Side-chain swaps in a minibinder against ribosomal protein uL13

The target is the bacterial large ribosomal subunit protein uL13.

Target sequence: MNSKLVQPSYTAKKEDIKREWFLIDAKDYTLGRLASRIAKILQGKHKPTYTPYIDSGDFVVVVNAEKIKLSKDKKENKIYRRYSGYPGGLKEISFEQMQSKHPERIIQLAVKGMMPKTILAKHMMKKLKVYVGPDHPHQAQNPKEIKIENI

Starting binder sequence: SAYDEMVEVMDDLIEFFHRIVKNGGLSLKDLEQIIESLVDRLGELAREEGMDMEEAVMLILVLEEKAKEMIEAHRHQ

Modelled complex:
Amino acid sequence: MNSKLVQPSYTAKKEDIKREWFLIDAKDYTLGRLASRIAKILQGKHKPTYTPYIDSGDFVVVVNAEKIKLSKDKKENKIYRRYSGYPGGLKEISFEQMQSKHPERIIQLAVKGMMPKTILAKHMMKKLKVYVGPDHPHQAQNPKEIKIENI
Amino acid sequence: SAYDEMVEVMDDLIEFFHRIVKNGGLSLKDLEQIIESLVDRLGELAREEGMDMEEAVMLILVLEEKAKEMIEAHRHQ
């Protein structure tokens, strides 16, 4: 039996998928708005050809991750003191301090939280590339700079 | 509020982690799986309850950092 005949019928639409690369500067956006839009791009939901069982999404490069906007009131919240019963672990940490420590992870977690809970979505997450500062290593792919409002 | 409810759940989780780390029952791999489950729950809460995503992500990061500190402190005893 020729396994090639079985596989082509299963993955035929996958062979036609052309993936684009987008560049988004985090500095002008709030976390929730940016994460929601990125999740749509990774899933391919911004395309008229969206199909839920096929990864038709695009790559997203995010730069200036450390400059993502958070709500001003939330930046000044002191979260840590309420559960600091752990011996030797008491301290206050603001949203600003966490943003300073984990700029890429903040965006990655927010996007992951807006993705479906499937194995396919875990693969889609691999197309998200997040960087501190203005530079990234994907120049060869010539990612298109976009504003999230235009998607 | 959903934030106050999340903080109470987080406090319960911190106490739970402290207890099982003391007994040697929480690995970094276990923590990773728990965090992934909380992130998935985060998406549900944002869609169903209107929970603020920024607040939820920050609470999960704090939990993750504290749990890692507990695990590392236990390994160096």
């Amino acid at each position: 039996m020729n396994s090639k005949l079985v596989q082509p019928s299963y993955t035929a639409k996958k062979e036609d998928i052309k993936r684009e690369w987008f560049l988004i500067d985090a500095k002008d956006y709030t976390l929730g708005r940016l994460a929601s839009r990125i999740a749509k791009i990774l899933q391919g939901k911004h395309k008229p050809t969206y199909t839920p069982y096929i990864d038709s999404g695009d790559f997203v490069v995010v730069v200036n991750a450390e400059k993502i906007k958070l709500s001003k009131d939330k930046k000044e919240n002191k979260i840590y003191r309420r559960y600091s019963g752990y011996p030797g672990g008491l301290k206050e940490i603001s949203f600003e301090q966490m943003q300073s420590k984990h700029p890429e992870r903040i965006i990655q977690l927010a996007v992951k939280g807006m993705m479906p809970k499937t194995i396919l979505a875990k693969h889609m997450m691999k197309k998200l590339k997040v960087y501190v500062g203005p530079d990234h290593p994907h120049q060869a792919q010539n990612p298109k700079e976009i504003k999230i409002e235009n998607i | 509020s959903a934030y106050d409810e999340m903080v109470e759940v987080m406090d319960d989780l911190i106490e739970f982690f402290h207890r099982i780390v003391k007994n040697g029952g929480l690995s970094l791999k276990d923590l990773e799986q728990i965090i992934e489950s909380l992130v998935d729950r985060l998406g549900e809460l944002a869609r169903e309850e209107g929970m603020d995503m920024e607040e939820a992500v920050m609470l999960i990061l704090v939990l993750e950092e504290k749990a890692k500190e507990m695990i590392e402190a236990h390994r160096h005893q």

Every structure and outcome here comes from computation, not from measurement.

The first design swaps binder Asp52 to Asn, in the loop before helix 3, and is predicted to be harmless. Asp52 forms a salt bridge with target Lys74, whereas the neutral Asn only grazes target Ser71. The bridge therefore seems dispensable, but the starting sequence remains the working design.

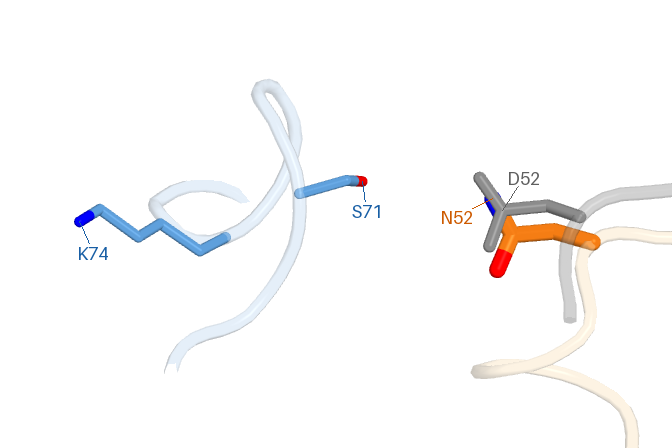
Binder Asp52 to Asn, with the old side chain gray, the new one orange, and target Ser71 and Lys74 blue. Here and below, any dashes link polar atoms that lie close in one sampled model; only those that persist from model to model count as bonds in the text.

Swapping binder Tyr3 to Arg and Ala73 to Ser brings no predicted change. In helix 1, Arg3 rests against target Ile79, which Tyr3 hardly reaches, while position 73 in helix 3 has no stable contact either way. Neither swap is kept.

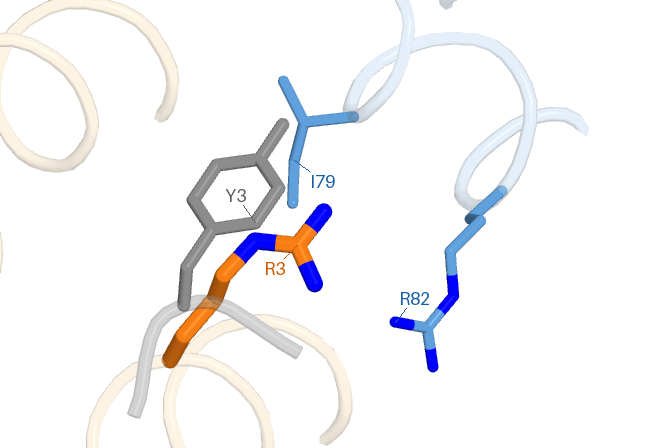
Binder Tyr3 to Arg, with target Ile79 and Arg82.

Binder Leu59 to Ala and Glu65 to Arg, both in helix 3, give a predicted loss and are dropped. Leu59 has no lasting target contact, while Glu65 forms a salt bridge with target Lys101. The variant cannot be placed reliably, so its contacts are unknown. Repulsion between Arg and that lysine is plausible, but the smaller side chain at 59 could also matter.

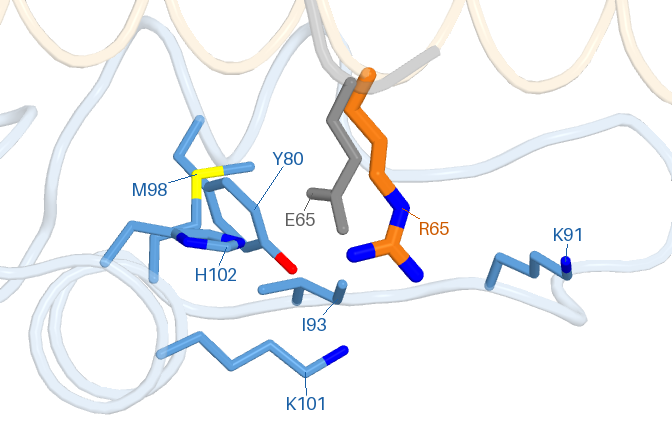
Binder Glu65 to Arg, with target residues including Met98, Lys101 and His102.

Binder Met53 to Leu, at the start of helix 3, is expected to enhance affinity. Met53 lies against target Ala110 and Met114. Leu keeps the Met114 contact, and binder Asp40 gains a backbone hydrogen bond with target Lys117. The branched, less flexible Leu may settle more easily into this hydrophobic patch. It joins the working design.

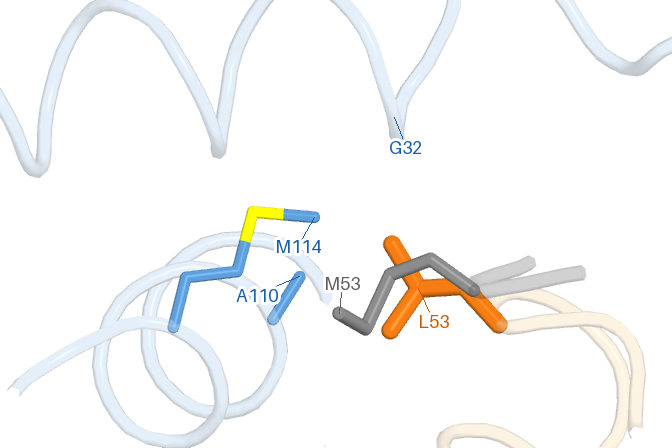
Binder Met53 to Leu, with target Gly32, Ala110 and Met114.

The next design pairs binder Asp52 to Glu with Leu59 to Ile and is predicted to be harmful. Asp52 bridges to target Lys74 and Leu59 now leans on target Tyr80, but neither replacement holds a contact. The binder shifts, gaining some packing and losing some, and its Asp11 gives up a hydrogen bond to target Tyr80. Length or branching apparently matters even when chemistry is conserved, though either swap could be responsible. Both are discarded.

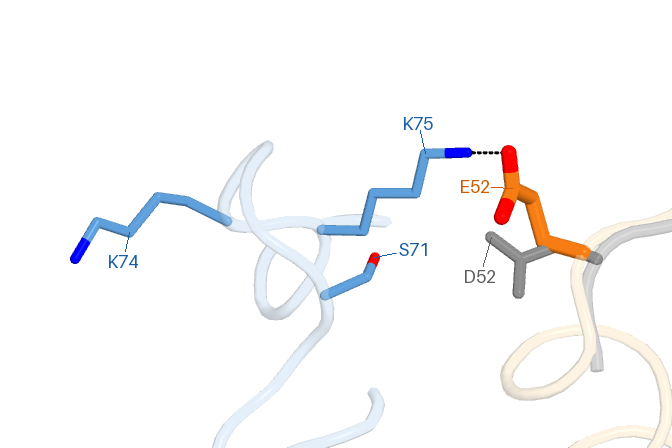
Binder Asp52 to Glu, with target Ser71, Lys74 and Lys75.

Swapping binder Asp11 to Asn, in helix 1, produces a large predicted loss. Asp11 sits against target Tyr80 and hydrogen-bonds to it, whereas the Asn variant has no dependable placement. The two side chains are nearly the same size, which suggests that this design relies on the carboxylate, for its charge or as a hydrogen-bond acceptor. Asp11 stays.

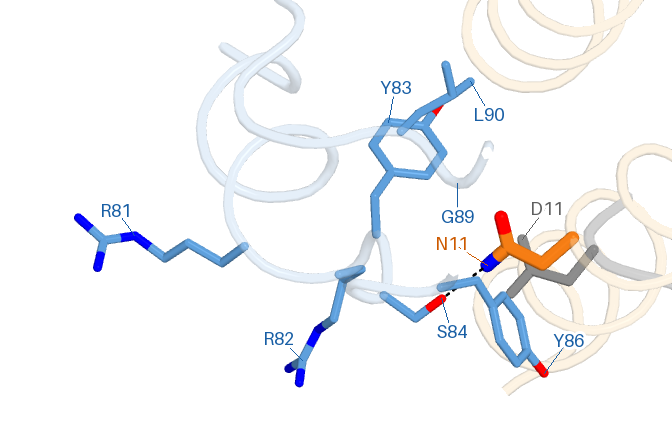
Binder Asp11 to Asn, with target residues including Arg81, Arg82 and Tyr83.

Binder Glu54 to Leu and Val62 to Ile, both in helix 3, are expected to reduce affinity. Glu54 touches target Leu31 and hydrogen-bonds to the backbone and side chain of target Ser71. Leu54 touches target Leu31 and Phe95, but its side chain cannot form those bonds. Ile62 stays on target Tyr80 while trading Ile93 and Met98 for Arg82, and binder Asp11 loses its bond to Tyr80. The missing hydrogen bonds are a likely cost, although the swaps are not tested separately. Neither is kept.

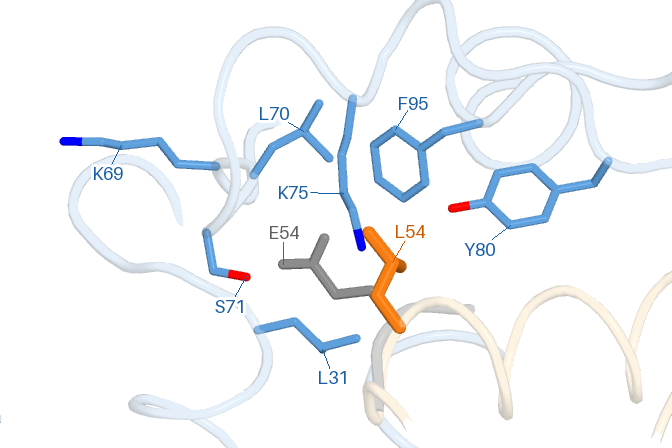
Binder Glu54 to Leu, with target residues including Leu31, Ser71 and Phe95.

Combining binder Glu15 to Asp, Gly43 to Leu and Val62 to Thr yields a predicted gain. Position 15 in helix 1 has no stable contact before or after. In helix 2, Gly43 only skims target Gly113, whereas Leu43 reaches across target Lys112 and Gly113. The more polar Thr62 leaves target Tyr80, Ile93 and Met98 for Tyr83. The binder also moves: its Arg47 gains a hydrogen bond to the backbone of target Gly113, while its Asp11, Glu36 and Asp40 lose polar contacts. No single swap can claim the credit, and all three enter the working design.

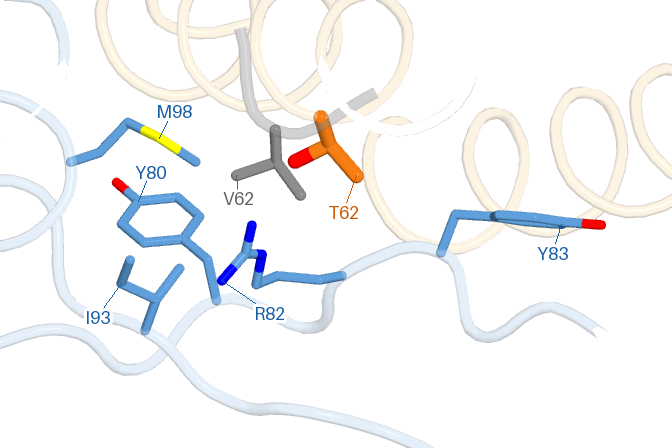
Binder Val62 to Thr, with target residues including Tyr80, Tyr83, Ile93 and Met98.

A design with binder Met10 to Trp, Ile14 to Leu and Leu43 to Asp is predicted to be harmless. In helix 1, position 10 stays unengaged and Leu14 loses the contact Ile14 makes with target Tyr83. Asp43 gives up the leucine's packing and merely brushes target Lys112 and Lys117. New contacts, including a salt bridge from binder Glu55 to target Lys78, may compensate. Leu43 thus seems replaceable in this combination, but the working design is unchanged.

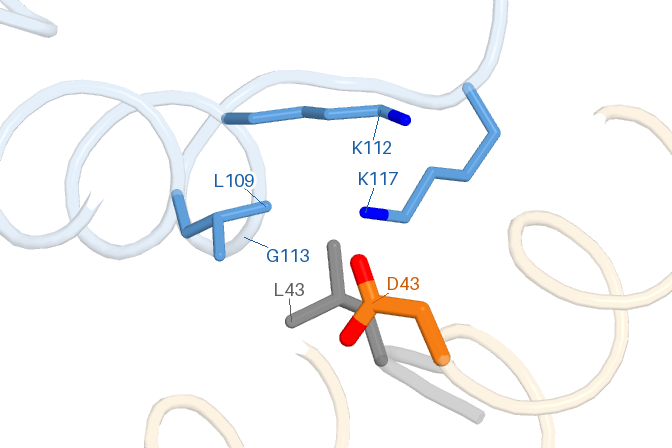
Binder Leu43 to Asp, with target Leu109, Lys112, Gly113 and Lys117.

Binder Glu65 to Asp leaves predicted affinity about the same. Glu65 now makes only glancing contact with target Met98, Lys101 and His102. The shorter Asp forms a salt bridge with Lys101 and a hydrogen bond with His102. Such bonds may barely repay the cost of stripping water from polar groups. The swap is not adopted.

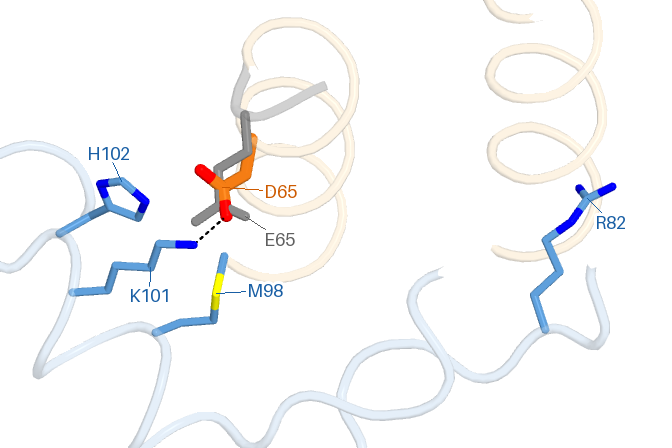
Binder Glu65 to Asp, with target Arg82, Met98, Lys101 and His102.

Swapping binder Leu61 to Ala, in helix 3, is predicted to be harmless. Leu61 nestles among target Met98, His102, Arg105, Ile106 and Leu109, while Ala only just reaches Met98 and Leu109. Binder Glu54 and Leu59 pick up some packing, but the contacts do not fully explain why so much can be removed. The working design retains Leu61.

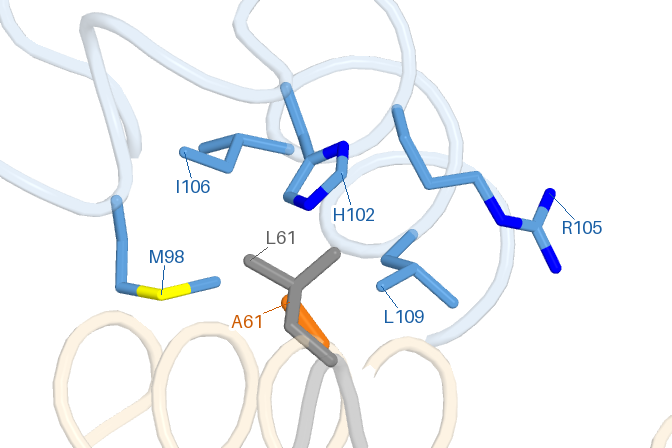
Binder Leu61 to Ala, with target Met98, His102, Arg105, Ile106 and Leu109.

Together, binder Met10 to Ile, Asp15 to Ser and Asp52 to Ser are expected to reduce affinity sharply. None of the original residues holds a stable target contact in the working design, and the variant cannot be positioned with confidence, so contacts offer no explanation. Weaker helices or less attraction to this lysine-rich target are possibilities only. All three swaps are dropped.

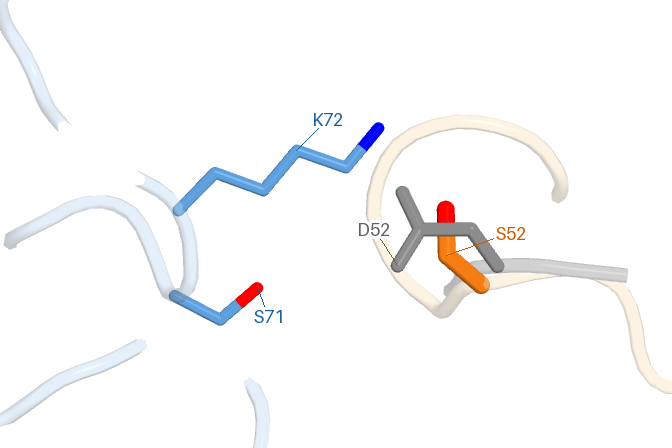
Binder Asp52 to Ser, overlaid on the working design's pose, with target Ser71 and Lys72.

Binder Met10 to Leu with Leu53 to His gives a large predicted loss. Met10 has no lasting contact, Leu53 rests on target Ala110, and the variant's placement is uncertain. A polar ring may fit poorly in a patch that accepts Met and Leu, but the swap at 10 cannot be excluded as a cause. Neither is carried forward.

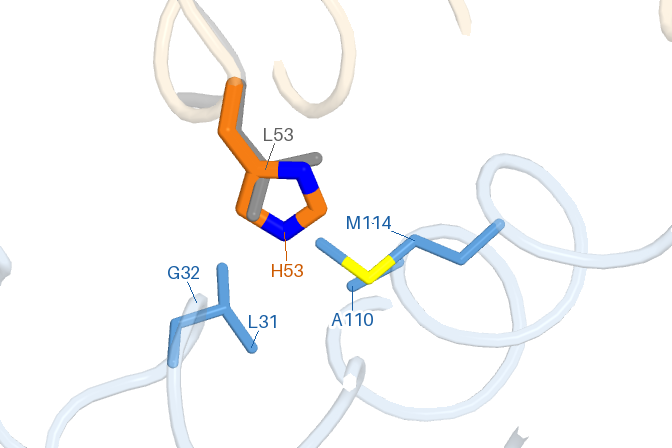
Binder Leu53 to His, overlaid on the working design's pose, with target Leu31, Gly32, Ala110 and Met114.

With binder Leu61 to Gly, predicted affinity is essentially unchanged. The leucine's broad packing dwindles to faint contact with target Met98 and Leu109, and binder Ile60 also comes off Leu109. As with Ala, the result suggests that this side chain contributes less than its many neighbors imply. Leu61 remains.

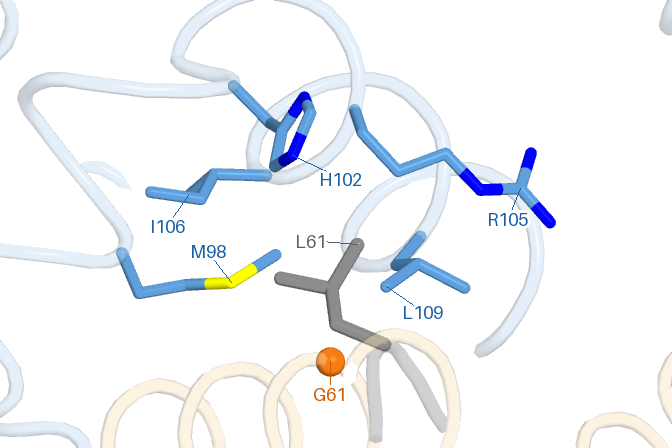
Binder Leu61 to Gly, with target Met98, His102, Arg105, Ile106 and Leu109.

Swapping binder Glu44 to Phe, in helix 2, and Glu65 to Val is predicted to be helpful. Both glutamates only graze the target, whereas Phe44 lies against target Lys117 and Val65 against target His102. Lysine's carbon chain and histidine's ring both offer surfaces that nonpolar groups can cover, which may explain the gain. Helix 1 also engages target Tyr80, through packing by binder Val7 and Met10 and a restored hydrogen bond from Asp11. Both swaps join the working design, with their separate shares unknown.

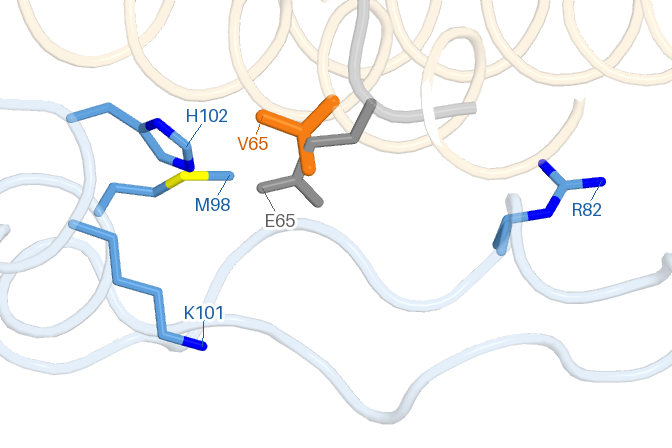
Binder Glu65 to Val, with target Arg82, Met98, Lys101 and His102.

Binder Tyr3 to Arg with Asp11 to Asn brings no predicted change. Tyr3 hydrogen-bonds to the backbone of target Ile79 and Tyr80, while Arg3 forms a salt bridge with target Glu92. Asp11 bonds to target Tyr80 and Arg82, while Asn11 rests on target Arg81. The earlier large loss from Asn11 does not recur, perhaps because Arg3 compensates or because the swaps adopted since then lessen the reliance on Asp11. Neither swap is kept.

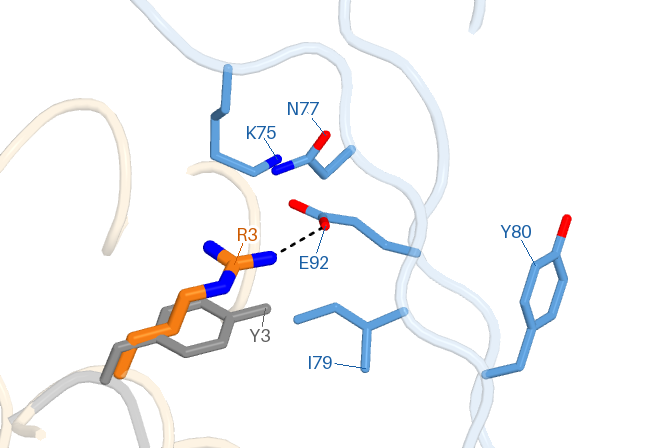
Binder Tyr3 to Arg, with target residues including Ile79, Tyr80 and Glu92.

The best design overall carries binder Glu15 to Asp, Gly43 to Leu, Glu44 to Phe, Met53 to Leu, Val62 to Thr and Glu65 to Val. It shows a large predicted gain over the start, and its interface is modelled with confidence.

Best binder sequence: SAYDEMVEVMDDLIDFFHRIVKNGGLSLKDLEQIIESLVDRLLFLAREEGMDLEEAVMLILTLEVKAKEMIEAHRHQ

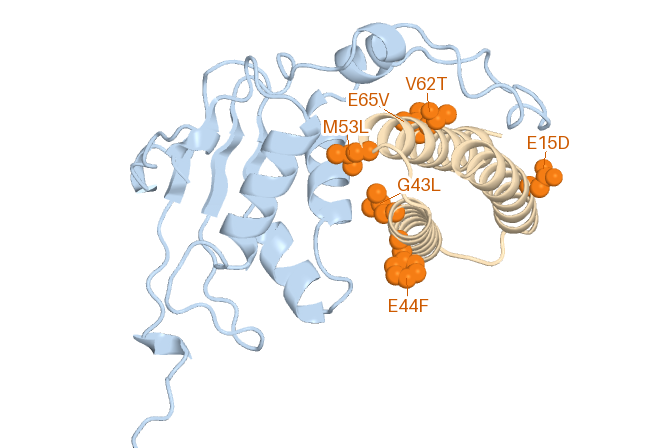
The whole complex, with the target pale blue, the binder pale orange and the side chains that differ from the start as orange spheres.

The predictions favor a binder whose helix 3 lays nonpolar side chains along the target's hydrophobic surface. Binder Leu53 meets target Leu31 and Ala110 and is the only swap to give a predicted gain alone. Binder Val57 covers target Ile106, Leu109 and Ala110, and binder Met58 covers target Phe95 and Met98, though neither is tested by a swap. Binder Leu61 looks central but can shrink with no predicted cost.

Around this core, the predictions favor carboxylates with specific partners: binder Glu54 with target Ser71, and binder Asp11 with target Tyr80 and Arg82, although the need for Asp11 depends on the rest of the design. They also favor nonpolar side chains at binder positions 43, 44 and 65, against target Lys112, Lys117 and His102 respectively, and Thr at binder position 62. These preferences rest on combined swaps.

In the binder, the predictions argue against removing the charge at 11 without other support. They also caution against His at 53, Leu at 54, Arg at 65, Glu or Ser at 52, and replacing Leu59, though each appears only in a harmful combination and its own share is uncertain. An added salt bridge is not enough by itself to promise a predicted gain.